# Fitting a nanobody to a PRC-barrel protein

How does a binder grip a surface where greasy side chains lie among charged groups and exposed loop backbone? Covering the hydrophobic parts is favorable, but polar groups that lose their water need new partners. This is the problem posed by a site on a PRC-barrel domain-containing protein from Sulfolobaceae.

Target sequence: MKNNFNEIGTLTKNVLKDKILIKLTSDLDFTKYNIIGKAIYNGKEQKIGKILDVLGNVKEPYALAVLDKNSKILFNEKIFVSYSERRSRK

Starting nanobody: QVQLVESGGGVVQPGRSLRLSCAASGFTFSDSRLGWYRQAPGKQRELVASIDSDGSDTNYADSVKGRFTISRDNSKNTMYLQMNSLKPEDTAVYYCATSLNTADSLNQYWGQGTQVTVSS

All structures and effects on binding here are computed estimates, not measurements. Numbering is sequential along each chain and follows no antibody scheme. Each mutant is made from, and compared with, the parent sequence, meaning the best nanobody so far.

## CDR1 and the base of CDR3

Problem: Is the R33->W mutant predicted to bind worse than the parent sequence?

Solution: Yes, far worse. In CDR1, R33 lies against target K72, L74 and E77, forming a salt bridge with the glutamate. With tryptophan, no reliable complex is modelled. The charge is gone, and the rigid ring may fit poorly where a flexible chain lay.

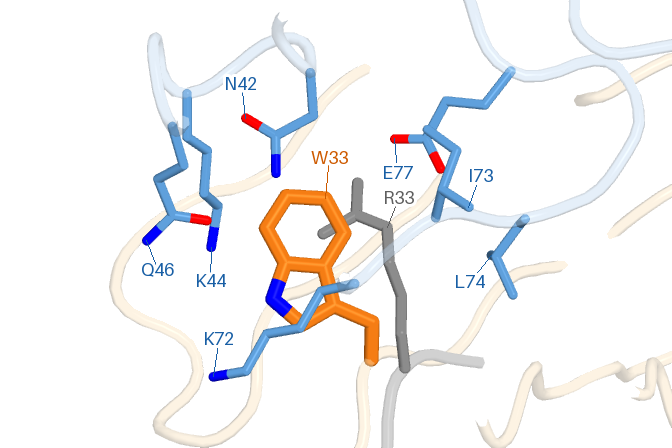
R33->W near target K72, L74 and E77, with the old side chain gray, the new one orange and target residues blue. Here and below, any dashes link polar atoms that lie close in one sampled model; the text counts only contacts that most of the models share.

Problem: Rate D31->W as positive, negative or null for predicted affinity.

Solution: Negative, most likely. D31 in CDR1 hydrogen-bonds through its backbone to target K72, and the mutant cannot be placed with confidence. Tryptophan could in principle keep a backbone bond, so the contacts leave the loss unexplained.

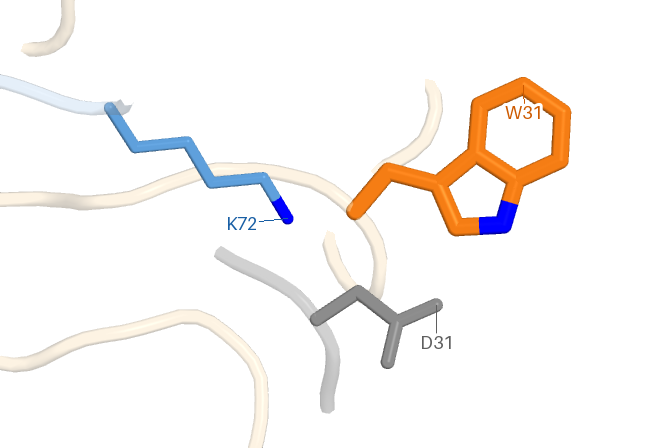
D31->W beside target K72.

Problem: Is A97->I bad news for predicted binding?

Solution: Yes, very bad news. A97, at the base of CDR3, only grazes target L74, and isoleucine leaves no convincing bound arrangement. There may be too little room for a branched side chain.

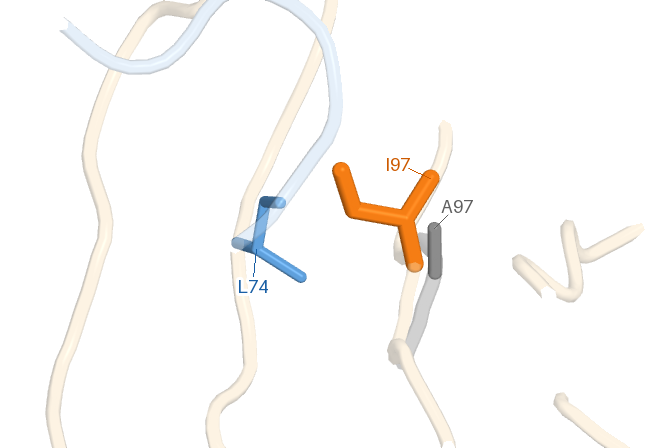
A97->I beside target L74.

## CDR2 and the target loop around K44

Problem: How does D57->W look for binding?

Solution: Promising: predicted binding improves. D57 in CDR2 rests against target K44, whereas tryptophan also covers target N42 and G43. A broad ring plausibly suits the loop backbone and the lysine's hydrocarbon stem. Although binder N101 loses its packing against target N70, this mutant becomes the parent sequence.

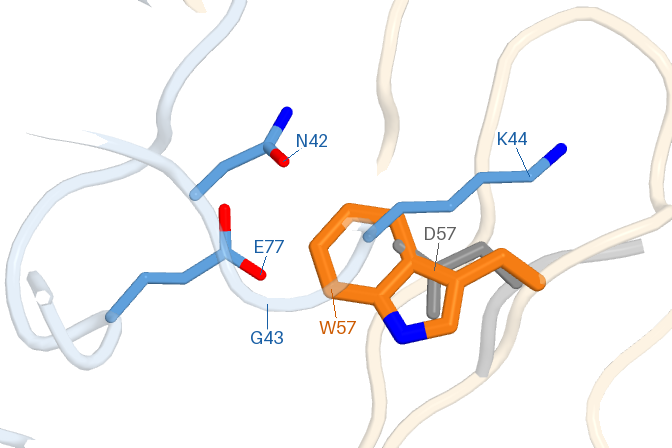
D57->W with target N42, G43 and K44.

Problem: Is W57->Y harmful or helpful to the modelled complex?

Solution: Neither; it is roughly neutral. Tyrosine keeps the contacts with target G43 and K44 but gives up N42, suggesting that a smaller ring covers what matters. The parent sequence keeps W57.

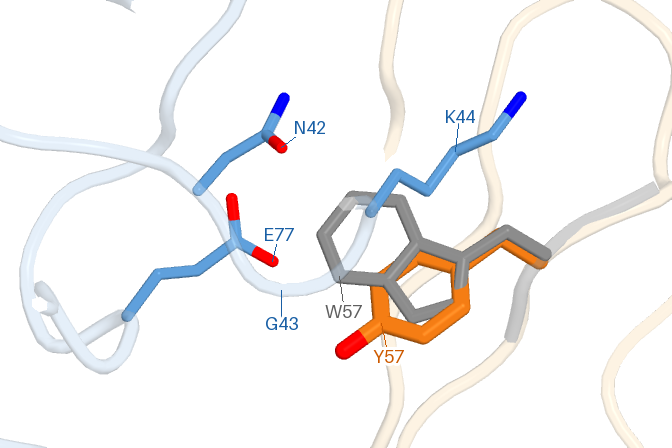
W57->Y with target N42, G43 and K44.

Problem: What is the predicted effect of D52->G on binding?

Solution: Neutral. D52 in CDR2 forms a salt bridge with target K44 in the starting design, but only brushes it in this parent sequence. Glycine makes no lasting contact, and apparently little is lost. D52 stays.

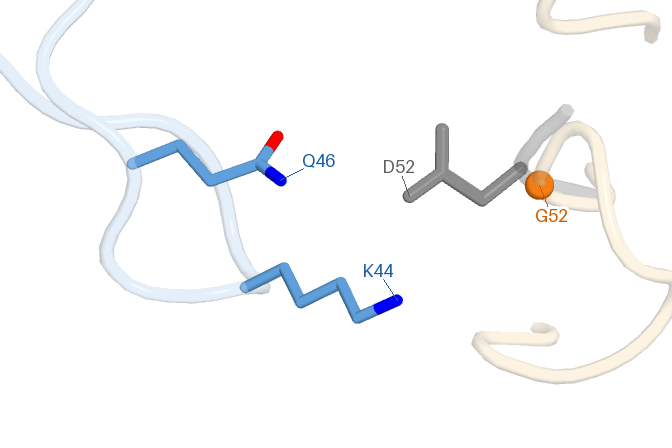
D52->G near target K44 and Q46.

## The CDRs across the site

Problem: Is the mutant with R33->L, W57->Y and N101->W expected to bind worse than the parent sequence?

Solution: No, it is expected to bind better. In CDR3, N101 skims target D68, N70 and S71, while W101 settles against target D18, L67, K69 and N70 and hydrogen-bonds to the backbone of S71. L33 gives up the salt bridge to target E77 and lies along target K72, I73 and L74.

Y57 loses target N42 but adds a hydrogen bond to the backbone of target G43. Nearby, target K44 gains packing from binder D52 and loses its hydrogen bond with binder S56. The wider reach of W101 may help, but no substitution can be credited alone. All three carry forward.

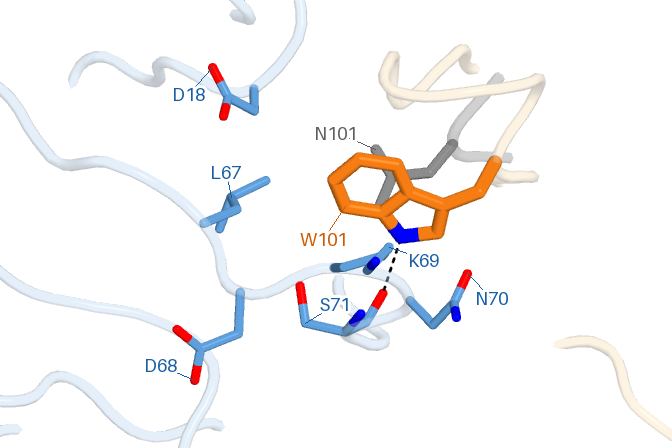
N101->W among target D18, L67, D68, K69, N70 and S71.

Problem: Rate D52->S, L106->V and N107->T together as positive, negative or null for predicted affinity.

Solution: Strongly negative, most likely. In the parent sequence, D52 forms a salt bridge with target K44, L106 in CDR3 touches target L67, and binder N107 has no stable partner. The mutant has no dependable binding mode. Losing the charge or shortening the leucine could contribute, but the effects cannot be separated.

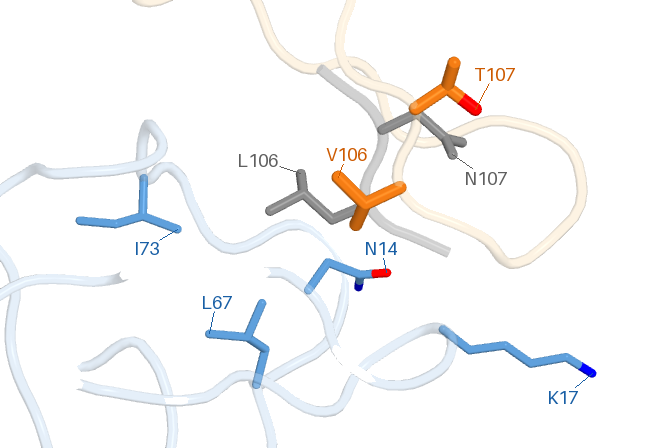
L106->V and N107->T laid onto the parent's pose, near target N14, K17, L67 and I73.

Problem: Would Y57->F be bad news for computed binding?

Solution: No, neither good nor bad. Phenylalanine loses the hydrogen bond to target G43 but still covers G43 and K44, while binder D104 gains a salt bridge with target K17. The ring seems to matter more than its hydroxyl. Y57 stays.

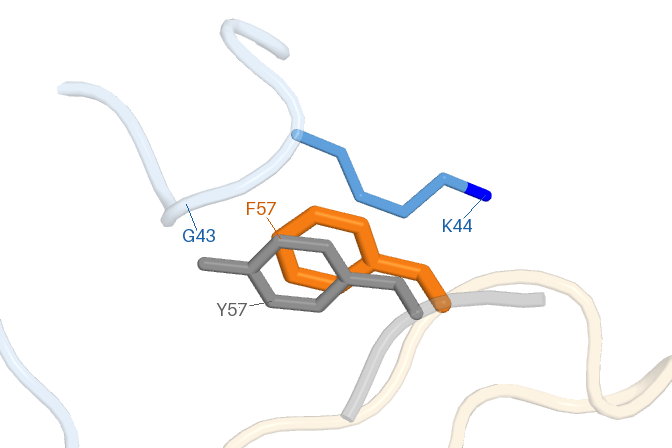
Y57->F with target G43 and K44.

## CDR3 and the target stretch from I73 to F75

Problem: How does the combination of S99->I, S105->E and Q108->I look for binding?

Solution: Poor; predicted binding deteriorates sharply. S99 and Q108 hydrogen-bond to the backbone of target I73 and F75, respectively. Q108 also leans on that phenylalanine, and S105 on target K17. The mutant's placement is uncertain. Isoleucine side chains cannot hydrogen-bond, which is a possible cause, though the glutamate may share the blame.

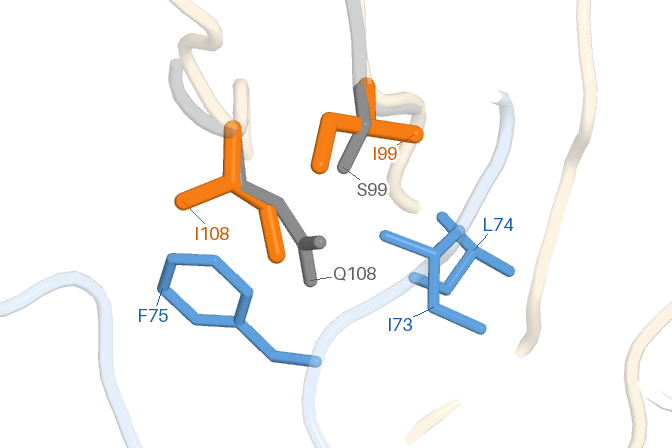
S99->I and Q108->I laid onto the parent's pose, beside target I73, L74 and F75.

Problem: Is S99->W harmful or helpful to the modelled complex?

Solution: Very harmful. The serine that bonds to the backbone of target I73 is now replaced alone, and no trustworthy complex emerges. This position probably needs a small polar side chain, which would also fit the outcome of the mutant containing I99.

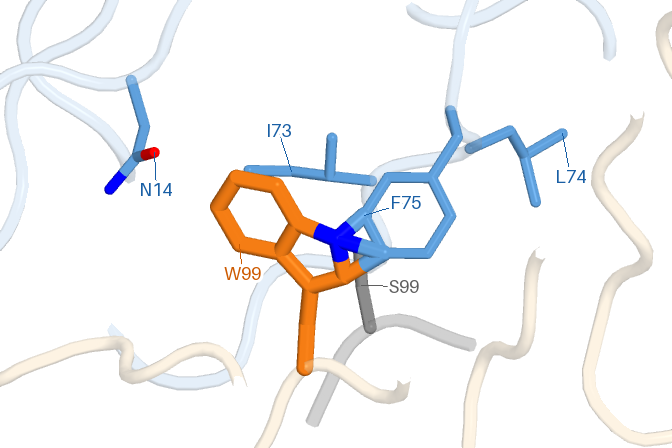
S99->W near target N14, I73, L74 and F75.

Problem: What is the predicted effect of L106->W on binding?

Solution: Positive. Leucine reaches only target L67, while tryptophan spreads across target L11, N14, L67, I73 and F75. It also hydrogen-bonds to the backbone of target I73, and its own backbone pairs with that of target K17. The indole seems to suit this largely hydrophobic patch by offering both area and a hydrogen-bond donor.

Elsewhere, W101 gains contact with target D68, and D52 loses its packing against target K44 but keeps the salt bridge. W106 joins the parent sequence.

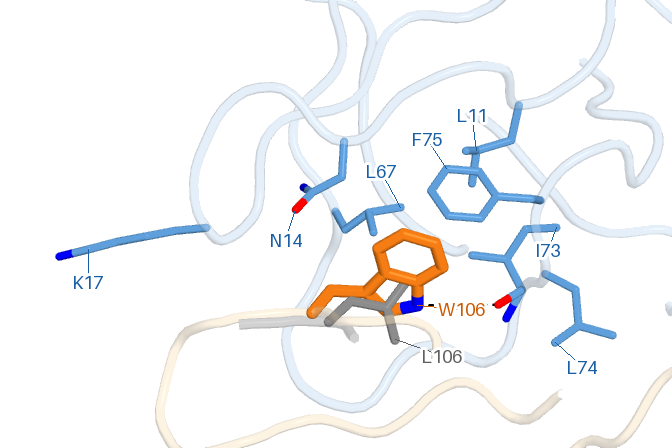
L106->W among target L11, N14, K17, L67, I73 and F75.

## The CDR1 and CDR3 sides of the interface

Problem: Is the L34->Q mutant predicted to bind worse than the parent sequence?

Solution: Yes, much worse. L34 in CDR1 scarcely meets target L74, yet glutamine leaves the complex poorly defined. So slight a contact does not explain this; the leucine may support the nanobody's own fold.

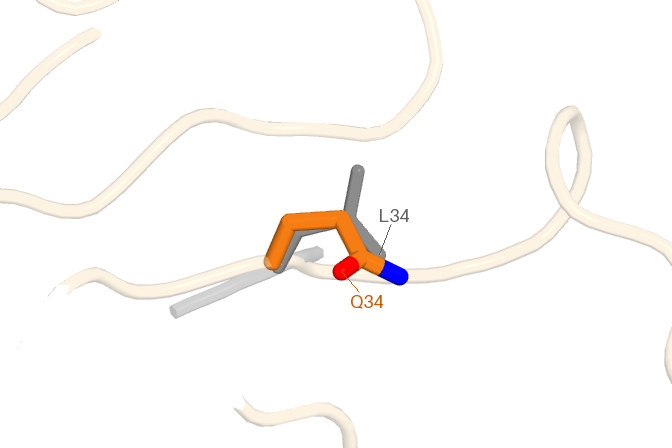
L34->Q, with no target residue close enough to be drawn.

Problem: Rate the combination of D52->S, S105->D and W106->V as positive, negative or null for expected affinity.

Solution: Most likely negative, by a wide margin. These substitutions replace the partner of target K44, a serine touching target K17, and the ring spanning the hydrophobic patch. No credible bound structure results. Valine is probably too small to stand in for tryptophan, although it is not tested alone.

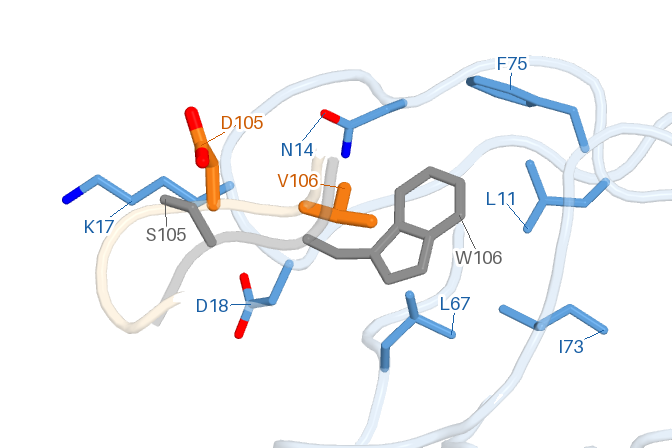
W106->V and S105->D laid onto the parent's pose, near target L11, K17, L67, I73 and F75.

Problem: Is L33->Y bad news for modelled binding?

Solution: Yes, it is bad news. Tyrosine keeps leucine's contacts with target K72, I73 and L74 and adds packing and a hydrogen bond to target E77, while W106 picks up target I20. These gains do not explain the decline. Taken with R33->W, it suggests that bulky aromatics suit this position poorly.

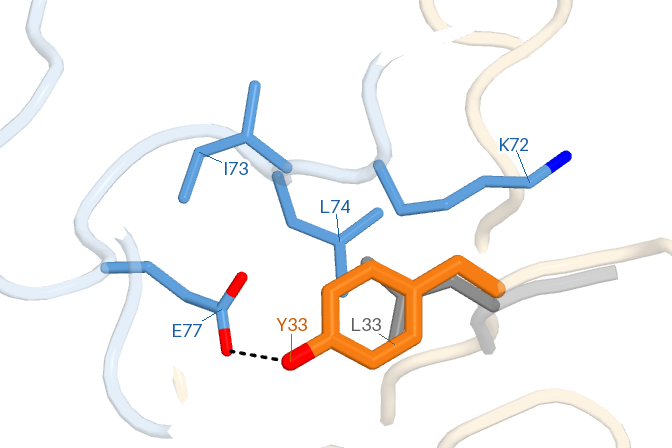
L33->Y beside target K72, I73, L74 and E77.

Problem: How do D104->T, W106->Y and Q108->Y together look for binding?

Solution: Poor; predicted binding falls steeply. T104, like the aspartate, hardly reaches target K17 and D18. Y106 keeps the hydrogen bonds to target K17 and I73 and adds one from its backbone to target N14, but its packing shrinks to target L67 and I73. Y108 contacts target L11, N14 and F75, trading the bond to the F75 backbone for one to N14.

Binder R45 also gains a backbone hydrogen bond to target N76, and binder W110 meets target F75. The new contacts may fail to make up for the lost indole and glutamine, but the cause is not isolated.

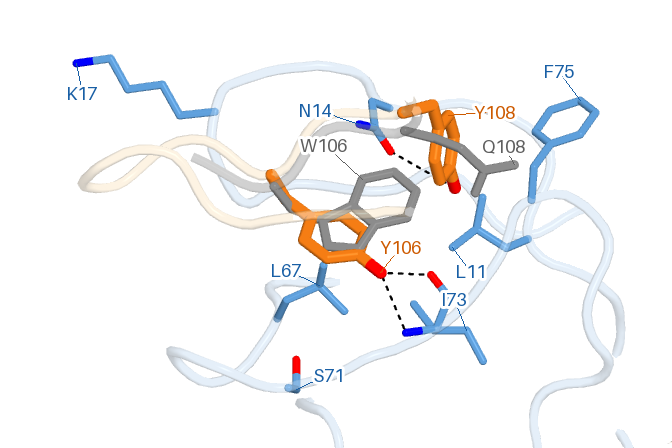
W106->Y and Q108->Y among target L11, N14, K17, L67, I73 and F75.

## The whole interface

The best design carries R33->L, D57->Y, N101->W and L106->W, and is predicted to bind far better than the starting nanobody.

Final sequence: QVQLVESGGGVVQPGRSLRLSCAASGFTFSDSLLGWYRQAPGKQRELVASIDSDGSYTNYADSVKGRFTISRDNSKNTMYLQMNSLKPEDTAVYYCATSLWTADSWNQYWGQGTQVTVSS

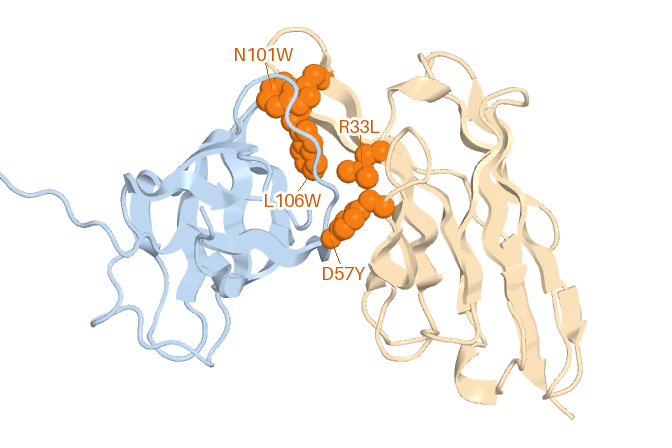
The final complex, with the target pale blue, the binder pale orange and side chains that differ from the start as orange spheres.

The predictions favor aromatic rings at particular binder positions: tryptophan at 106 for the patch around target L11, L67, I73 and F75, and tryptophan, tyrosine or phenylalanine at 57 over target G43 and K44. W101 and L33 are favored as part of a combination.

Polar contacts complete the modelled interface. Binder S99, Y37 and Q108 bond to the target backbone at I73 or F75, while binder S50 and D31 bond to target E77 and K72, respectively. Framework L47 rests against target N76 and E77. Binder D52 pairs with target K44, though it appears dispensable in the one setting where it is changed alone.

The predictions argue against bulky aromatics at binder positions 31 and 33, larger side chains at 97 and 99, and glutamine at 34. Combinations that shrink residue 106 or replace Q108 also fare badly. This target appears to want broad rings on the patches that can take them, with compact or polar residues along its backbone from I73 to F75.